# Designing a minibinder for a histidine kinase from Halobacteroides halobius

The target was a histidine kinase from Halobacteroides halobius.

Target sequence: MVQLGKKKEIFDYIMSVTKDLKQINLKQLQTSDSILDSILIPKKIEAKQLGIELIYQIDPGIEEIKLSLNKIFRIVSNLVDNAVDAIEVNNEGTEQIRVEGIKEDERYILSIYNTGSYIEPKLLDDLFKAGVSSKGRERGYGLYIVNSLVEQGHGEIEVKSDKDYGTEFKCYFSLK

Starting binder: DDDEDDILIFIVFRMYGELKYEGYHSEEARRLYRRADRALYDGDVDEALRIAAELAPVLRAIIEELRRQQ

Computed backbone of the complex, before any changes:
Amino acid sequence: MVQLGKKKEIFDYIMSVTKDLKQINLKQLQTSDSILDSILIPKKIEAKQLGIELIYQIDPGIEEIKLSLNKIFRIVSNLVDNAVDAIEVNNEGTEQIRVEGIKEDERYILSIYNTGSYIEPKLLDDLFKAGVSSKGRERGYGLYIVNSLVEQGHGEIEVKSDKDYGTEFKCYFSLK
Amino acid sequence: DDDEDDILIFIVFRMYGELKYEGYHSEEARRLYRRADRALYDGDVDEALRIAAELAPVLRAIIEELRRQQ
């Protein structure tokens, strides 16, 4: 009861502030018409401050995935944050993150790829397990949460990592 | 429920991103955004929402300044 009342006050306050922002943003910043703009716009700007170029291309149909939209947002947000955390920025060039949403016949694929990182093959099996963070750190469950959400959507997640290409996480969701 | 919490957080995050894209700079806003985003990454949705509620008035202050320049 009290928790719900506090959340409504926060909701009303945030909605009031965002109405003001929308009135200012009358221009079509609409290269960002993607349903994922709520996630990717702030990520792109923050990544640039770190010398990381974030680009994205999202096919229509992401709303057909059998998860609530906010859970899809959580998956993408966490995989992008994981990519940022994994990149070792250096003086040799600008690293990149590429986010793709690809609609194929009976499935939707969310792909997060980054340059500048490498995951040893022996670590791949343990990537999605809850880490030691529950004992020695307060938090550290980002990829564990991703895996849990993908499973809730009856999807699959793959990871591929190569010293020369970088790392790619792919989430596959059936649309049927 | 949890869906509403996530939505509120991402509304504030988008507001932050759009203002920064428009060229405003605030280290306080940036710190709050990064803390909220990390909390959400770790699954602490209640903490992320609490911080988003602190971020929103900082972003509003930027909007008010932009309005004065009209």

All structures and binding effects described here were predicted by computer, and none was measured.

## The target's Phe73 patch and the surrounding surface

We began with F10L/R30Y. Binder Phe10 lay against the target's Ile39, Phe73, Arg74 and Ser77, and binder Arg30 formed a salt bridge with target Glu46. Predicted binding was greatly reduced. The binder shifted, with Leu10 meeting target Ser38 and Phe73 and Tyr30 only grazing Glu46. Losing salt bridges to Glu46 and, elsewhere, Arg74 may have mattered.

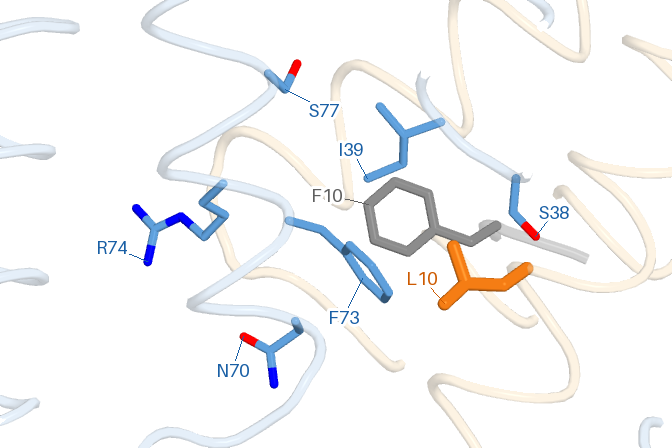
F10L, with the old side chain gray, the new one orange, and target residues including Ser38, Phe73 and Arg74 blue. The close-ups each come from a single predicted structure, whose polar contacts are dashed; the description keeps to bonds found in a majority of the models.

Next came A53F/R60W, where binder Ala53 touched target Ile10 and binder Arg60 touched target Val17. This candidate came out behind in the prediction. Both rings kept those partners, and the tryptophan added target Tyr13, so the contacts offered little explanation.

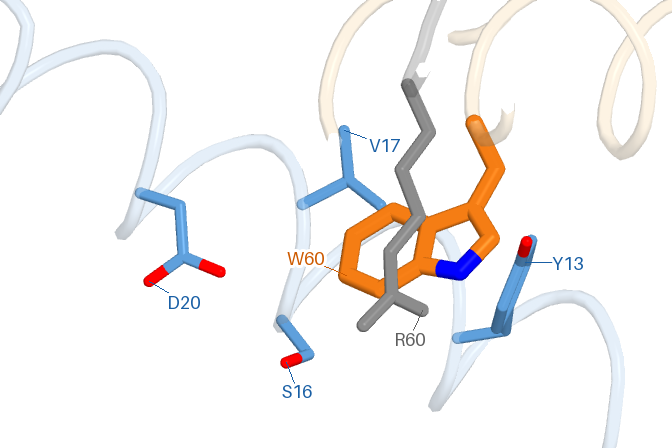
R60W beside target Tyr13, Ser16, Val17 and Asp20.

L19R/E22D/D44M replaced a leucine resting on target Leu21, a glutamate brushing target Asn25, and a loop aspartate with no consistent partner. It fell far behind in the prediction. No reliable binding arrangement emerged, perhaps because arginine put a charge against a nonpolar surface.

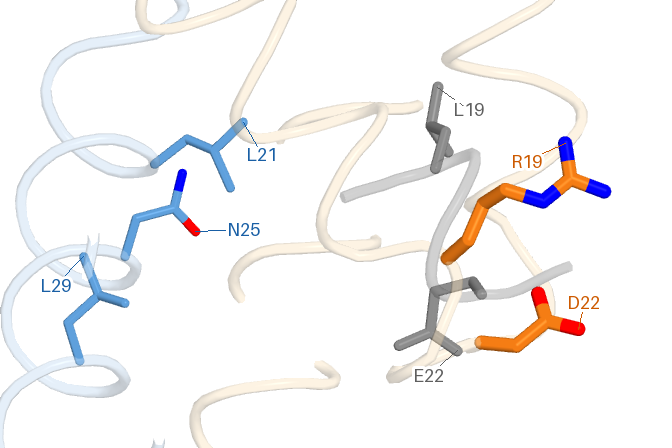
L19R and E22D near target Leu21, Asn25 and Leu29.

F10M/L49F altered the binder's ring in the Phe73 patch and a leucine touching target Ile10. Predicted binding was sharply reduced. Met10 met target Ser38 and Phe73, and Phe49 stayed on Ile10. Binder Asp6 again lost its salt bridge to target Arg74, a possible contributor.

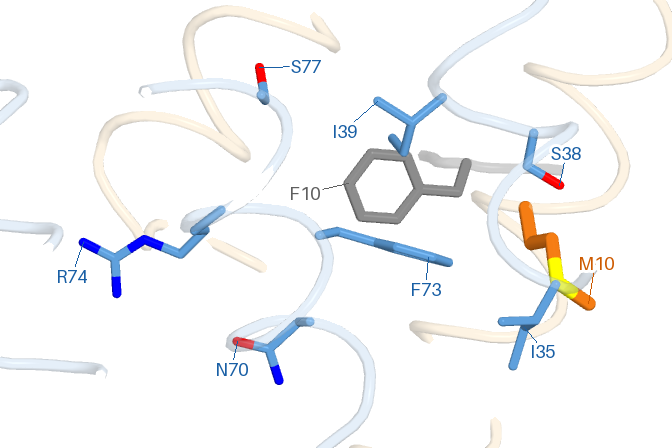
F10M among target Ser38, Ile39, Phe73 and Arg74.

In D46E/L49N, the binder gave up an aspartate grazing target Lys7 and that same leucine on Ile10. Predicted binding was reduced, leaving the starting binder as the best design so far. The binder moved, and neither new residue held a contact. Polar asparagine was probably a poor partner for isoleucine.

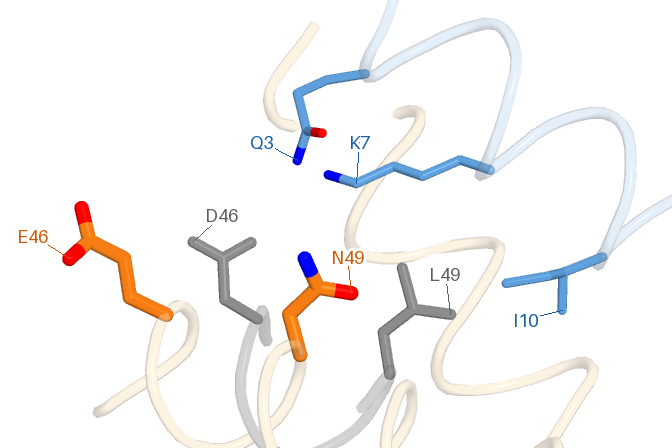
L49N and D46E near target Lys7 and Ile10.

## Binder helix 2 and the surface around target Ser77

We then turned to Y21L/D37Y. Binder Tyr21 touched target Leu29 and Ile45, while binder Asp37 paired with target Lys43 but sat near the like charge of target Asp81. Predicted binding was improved, and both replacements were carried forward. The binder resettled, with Leu21 against target Ile41 and Ile45. Tyr37 hydrogen-bonded to Lys43 and Asp81 and leaned on target Phe73 and Ser77. A neutral hydroxyl can serve either charge, so it plausibly relieved repulsion while the ring added packing.

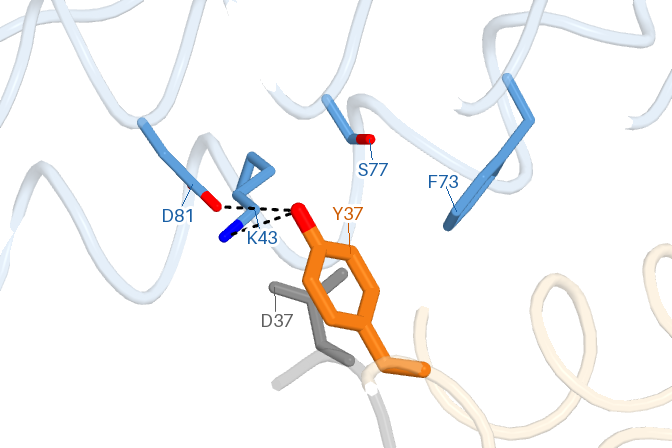
D37Y among target Lys43, Phe73, Ser77 and Asp81.

F10E/F13L/Y41F changed the binder's Phe10 and Phe13, both now on target Ser38 and Phe73, and its Tyr41, hydrogen-bonded to target Asn78. The candidate came out far behind in the prediction. The complex could not be modelled with confidence. Burying glutamate against an aromatic ring was a likely cost.

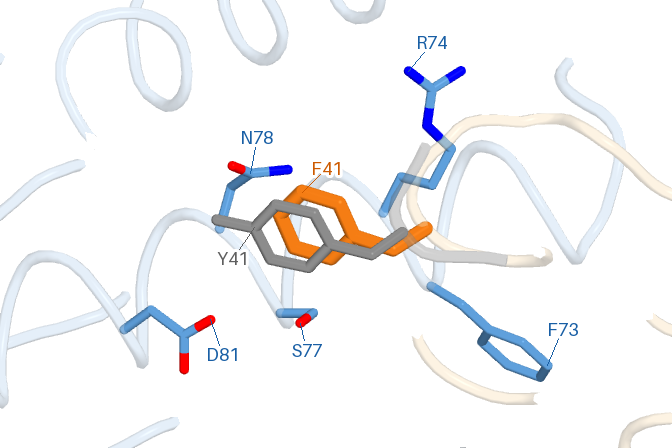
Y41F near target Arg74, Ser77 and Asn78.

F10L/Y41M revisited binder Phe10, which also reached target Ile35 and Leu69, and binder Tyr41, which lay along Ser77 and Asn78. The pair came out ahead in the prediction and joined the best design so far. Leu10 kept Ser38 and Phe73, while Met41 reached Phe73 as well as Ser77 and Asn78. Flexible methionine may have fitted this surface more closely. F10L had also appeared in the first candidate, so its value probably depended on the accompanying residues.

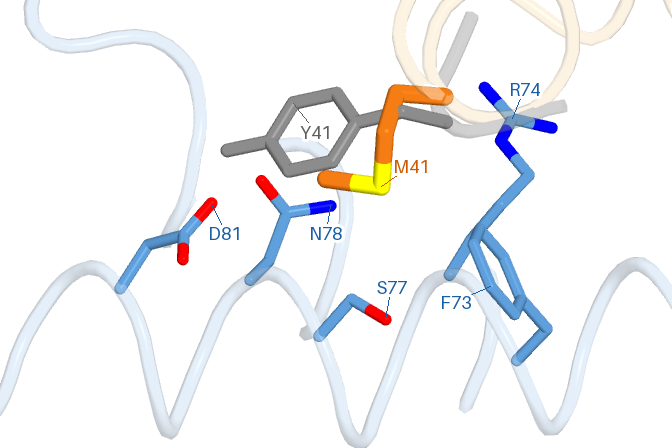
Y41M beside target Phe73, Ser77 and Asn78.

## Binder helix 1 and its neighbors

With D3E/L8I, we came to binder Asp3, on target Leu69, and binder Leu8, on target Phe11 and Ile14. Predicted binding was essentially unchanged, and neither replacement was kept. Glu3 only skimmed Leu69, while Ile8 retained leucine's partners, as one might expect of its isomer.

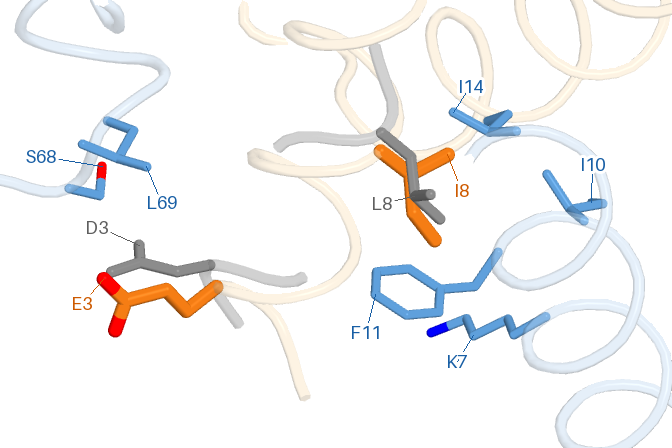
L8I and D3E near target Phe11, Ile14 and Leu69.

L8I/R67Q repeated that replacement and removed the binder arginine paired with target Asp20. It came out about level in the prediction and was not adopted. Ile8 behaved as before, and Gln67 found no lasting partner, suggesting that this salt bridge contributed little.

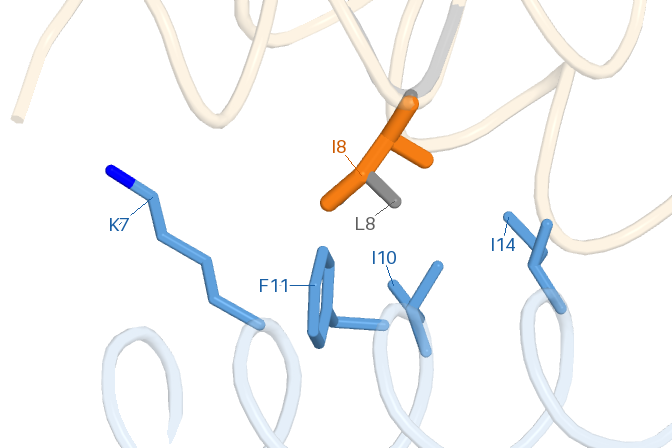
L8I against target Phe11 and Ile14.

R14M/K20Y followed. Binder Arg14 formed a salt bridge with target Asp37 and a hydrogen bond with target Gln28, and binder Lys20 rested on target Ile45. Predicted binding was reduced. Tyr20 kept Ile45 and hydrogen-bonded to target Gln49, while Met14 touched target Leu29 and Ser38. Those contacts probably could not replace the charge pair.

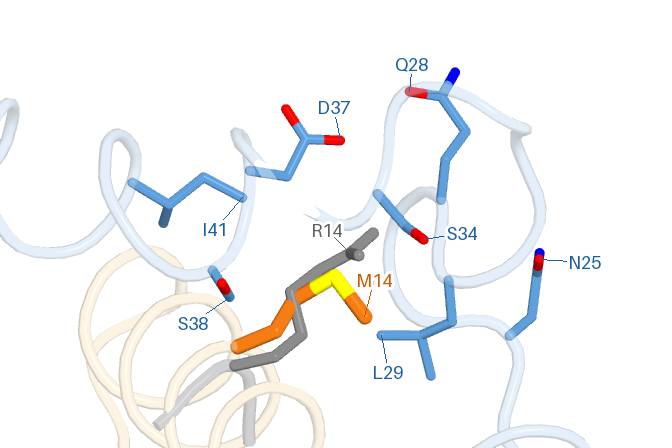
R14M near target Gln28, Leu29, Asp37 and Ser38.

R14T/R34P replaced the same arginine and another that had no regular contact with the target. Here predicted binding was heavily reduced. Thr14 hydrogen-bonded to the backbone of target Ser38, but the Asp37 salt bridge was gone again. Pro34 made no lasting contact and may have distorted binder helix 2, since proline lacks a backbone hydrogen-bond donor.

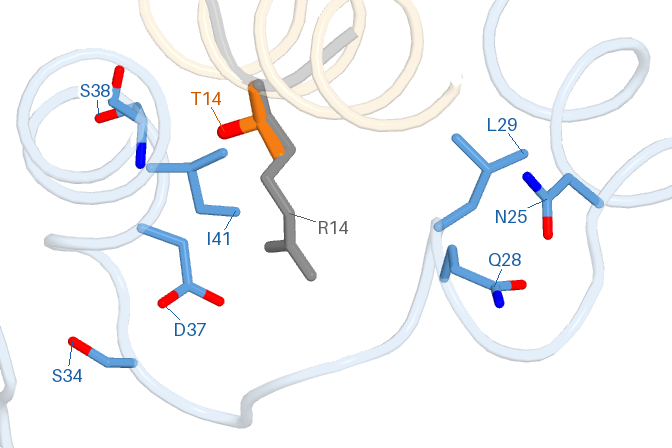
R14T near target Asp37 and Ser38.

D6L/L8G/P57R involved binder Asp6, hydrogen-bonded to target Leu69 and Asn70, Leu8 on target Phe11 and Ile14, and Pro57 on target Tyr13. The prediction placed it behind. Arg57 stayed on Tyr13, but Leu6 kept its neighbors without the hydrogen bonds, and Gly8 hardly reached the target. Either loss could have been responsible.

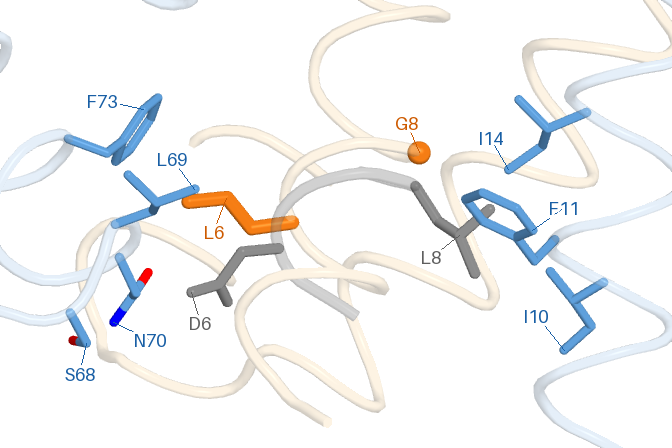
D6L and L8G near target Phe11, Ile14, Leu69 and Asn70.

I11L/Y37D changed the binder isoleucine touching target Ile14 and Thr18, and the tyrosine linking target Lys43 and Asp81. Predicted binding was reduced. Leu11 met target Leu29 instead. Binder Asp37 regained its salt bridge along with its unfavorable neighbor, Asp81, which supported the earlier case for tyrosine without isolating it.

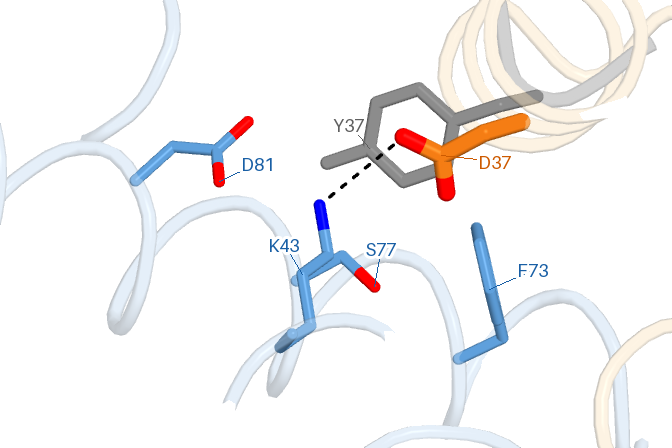
Y37D among target Lys43, Phe73, Ser77 and Asp81.

In D5H/Y33K, binder Asp5 had paired with target Lys7, and binder Tyr33 had covered target Pro42. This candidate finished well behind in the prediction. His5 touched Lys7 without a salt bridge, and Lys33 made no stable contact. The lost charge pair and lost ring packing probably both counted.

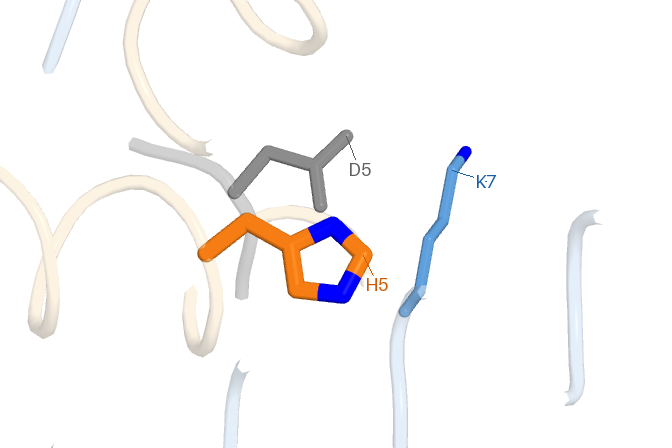
D5H beside target Lys7.

## Around the target's Tyr13 and Leu69

I7R/A53Y/P57K replaced binder residues touching target Leu69, Ile10 and Tyr13, respectively. Predicted binding was improved, and all three entered the best design so far. Arg7 and Lys57 kept the old partners. Tyr53 spanned Ile10 and Tyr13 and hydrogen-bonded to target Glu9, a bond the earlier phenylalanine could not offer. That may have helped, as might removing proline from binder helix 3.

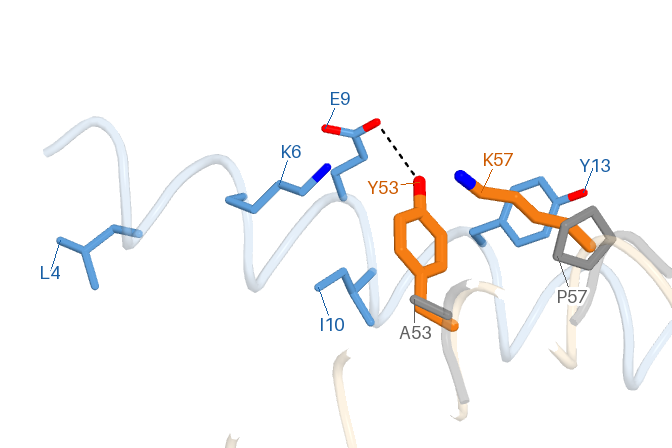
A53Y and P57K near target Glu9, Ile10 and Tyr13.

R7F/L10K changed binder Arg7, on target Leu69, and binder Leu10, against target Ile35, Ser38 and Phe73. Predicted binding was greatly reduced. Phe7 only brushed target Phe11 and Met15, and Lys10 retained just Ser38. Binder Phe13 and Tyr37 also left Phe73, suggesting that a charge here disturbed the whole patch.

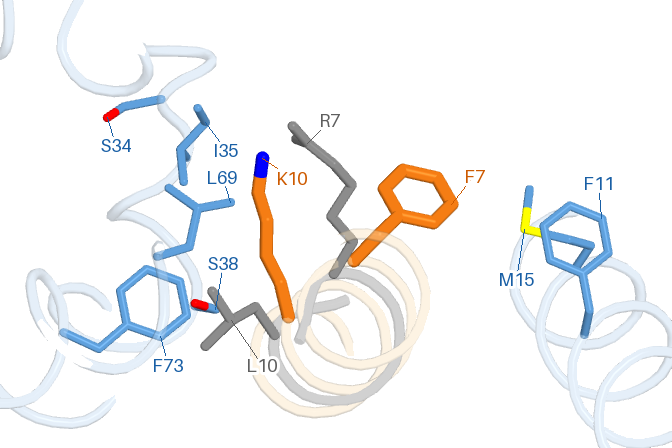
L10K and R7F near target Ile35, Ser38, Leu69 and Phe73.

## The interface as a whole

The best design overall carried I7R/F10L/Y21L/D37Y/Y41M/A53Y/P57K. It came out far ahead of the start in the prediction, with a confidently modelled interface.

Final binder: DDDEDDRLILIVFRMYGELKLEGYHSEEARRLYRRAYRALMDGDVDEALRIAYELAKVLRAIIEELRRQQ

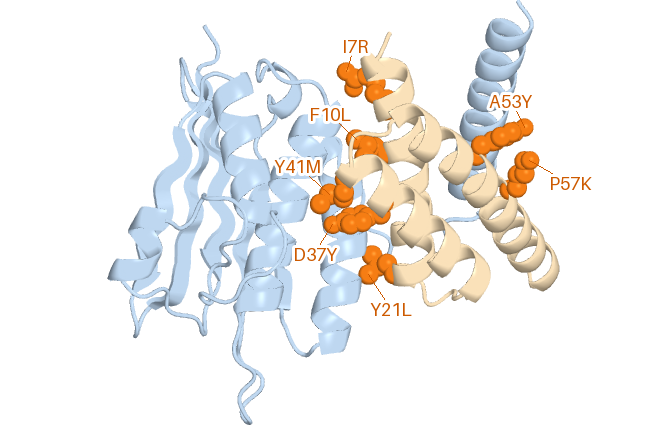
The final complex, with the target pale blue, the binder pale orange, and side chains that differ from the start as orange spheres.

Because replacements always came in groups, the preferences at single positions remained inferences. The predictions favored an uncharged cluster around target Phe73, built from binder Leu10, Phe13, Tyr37, Leu40 and Met41, with Tyr37 also hydrogen-bonding to target Lys43 and Asp81. They favored nonpolar side chains at binder positions 8, 19 and 49, facing target Ile14, Leu21 and Ile10, and tyrosines at 33 and 53, facing target Pro42 and Tyr13.

Among polar contacts, they favored keeping binder Asp5 with target Lys7, binder Asp6 with target Asn70, and binder Arg14 with target Asp37. Isoleucine at binder position 8 and loss of Arg67 appeared tolerable. The predictions argued against charges at binder positions 10 and 19, an acid at 37, glycine at 8, and proline within helix 2.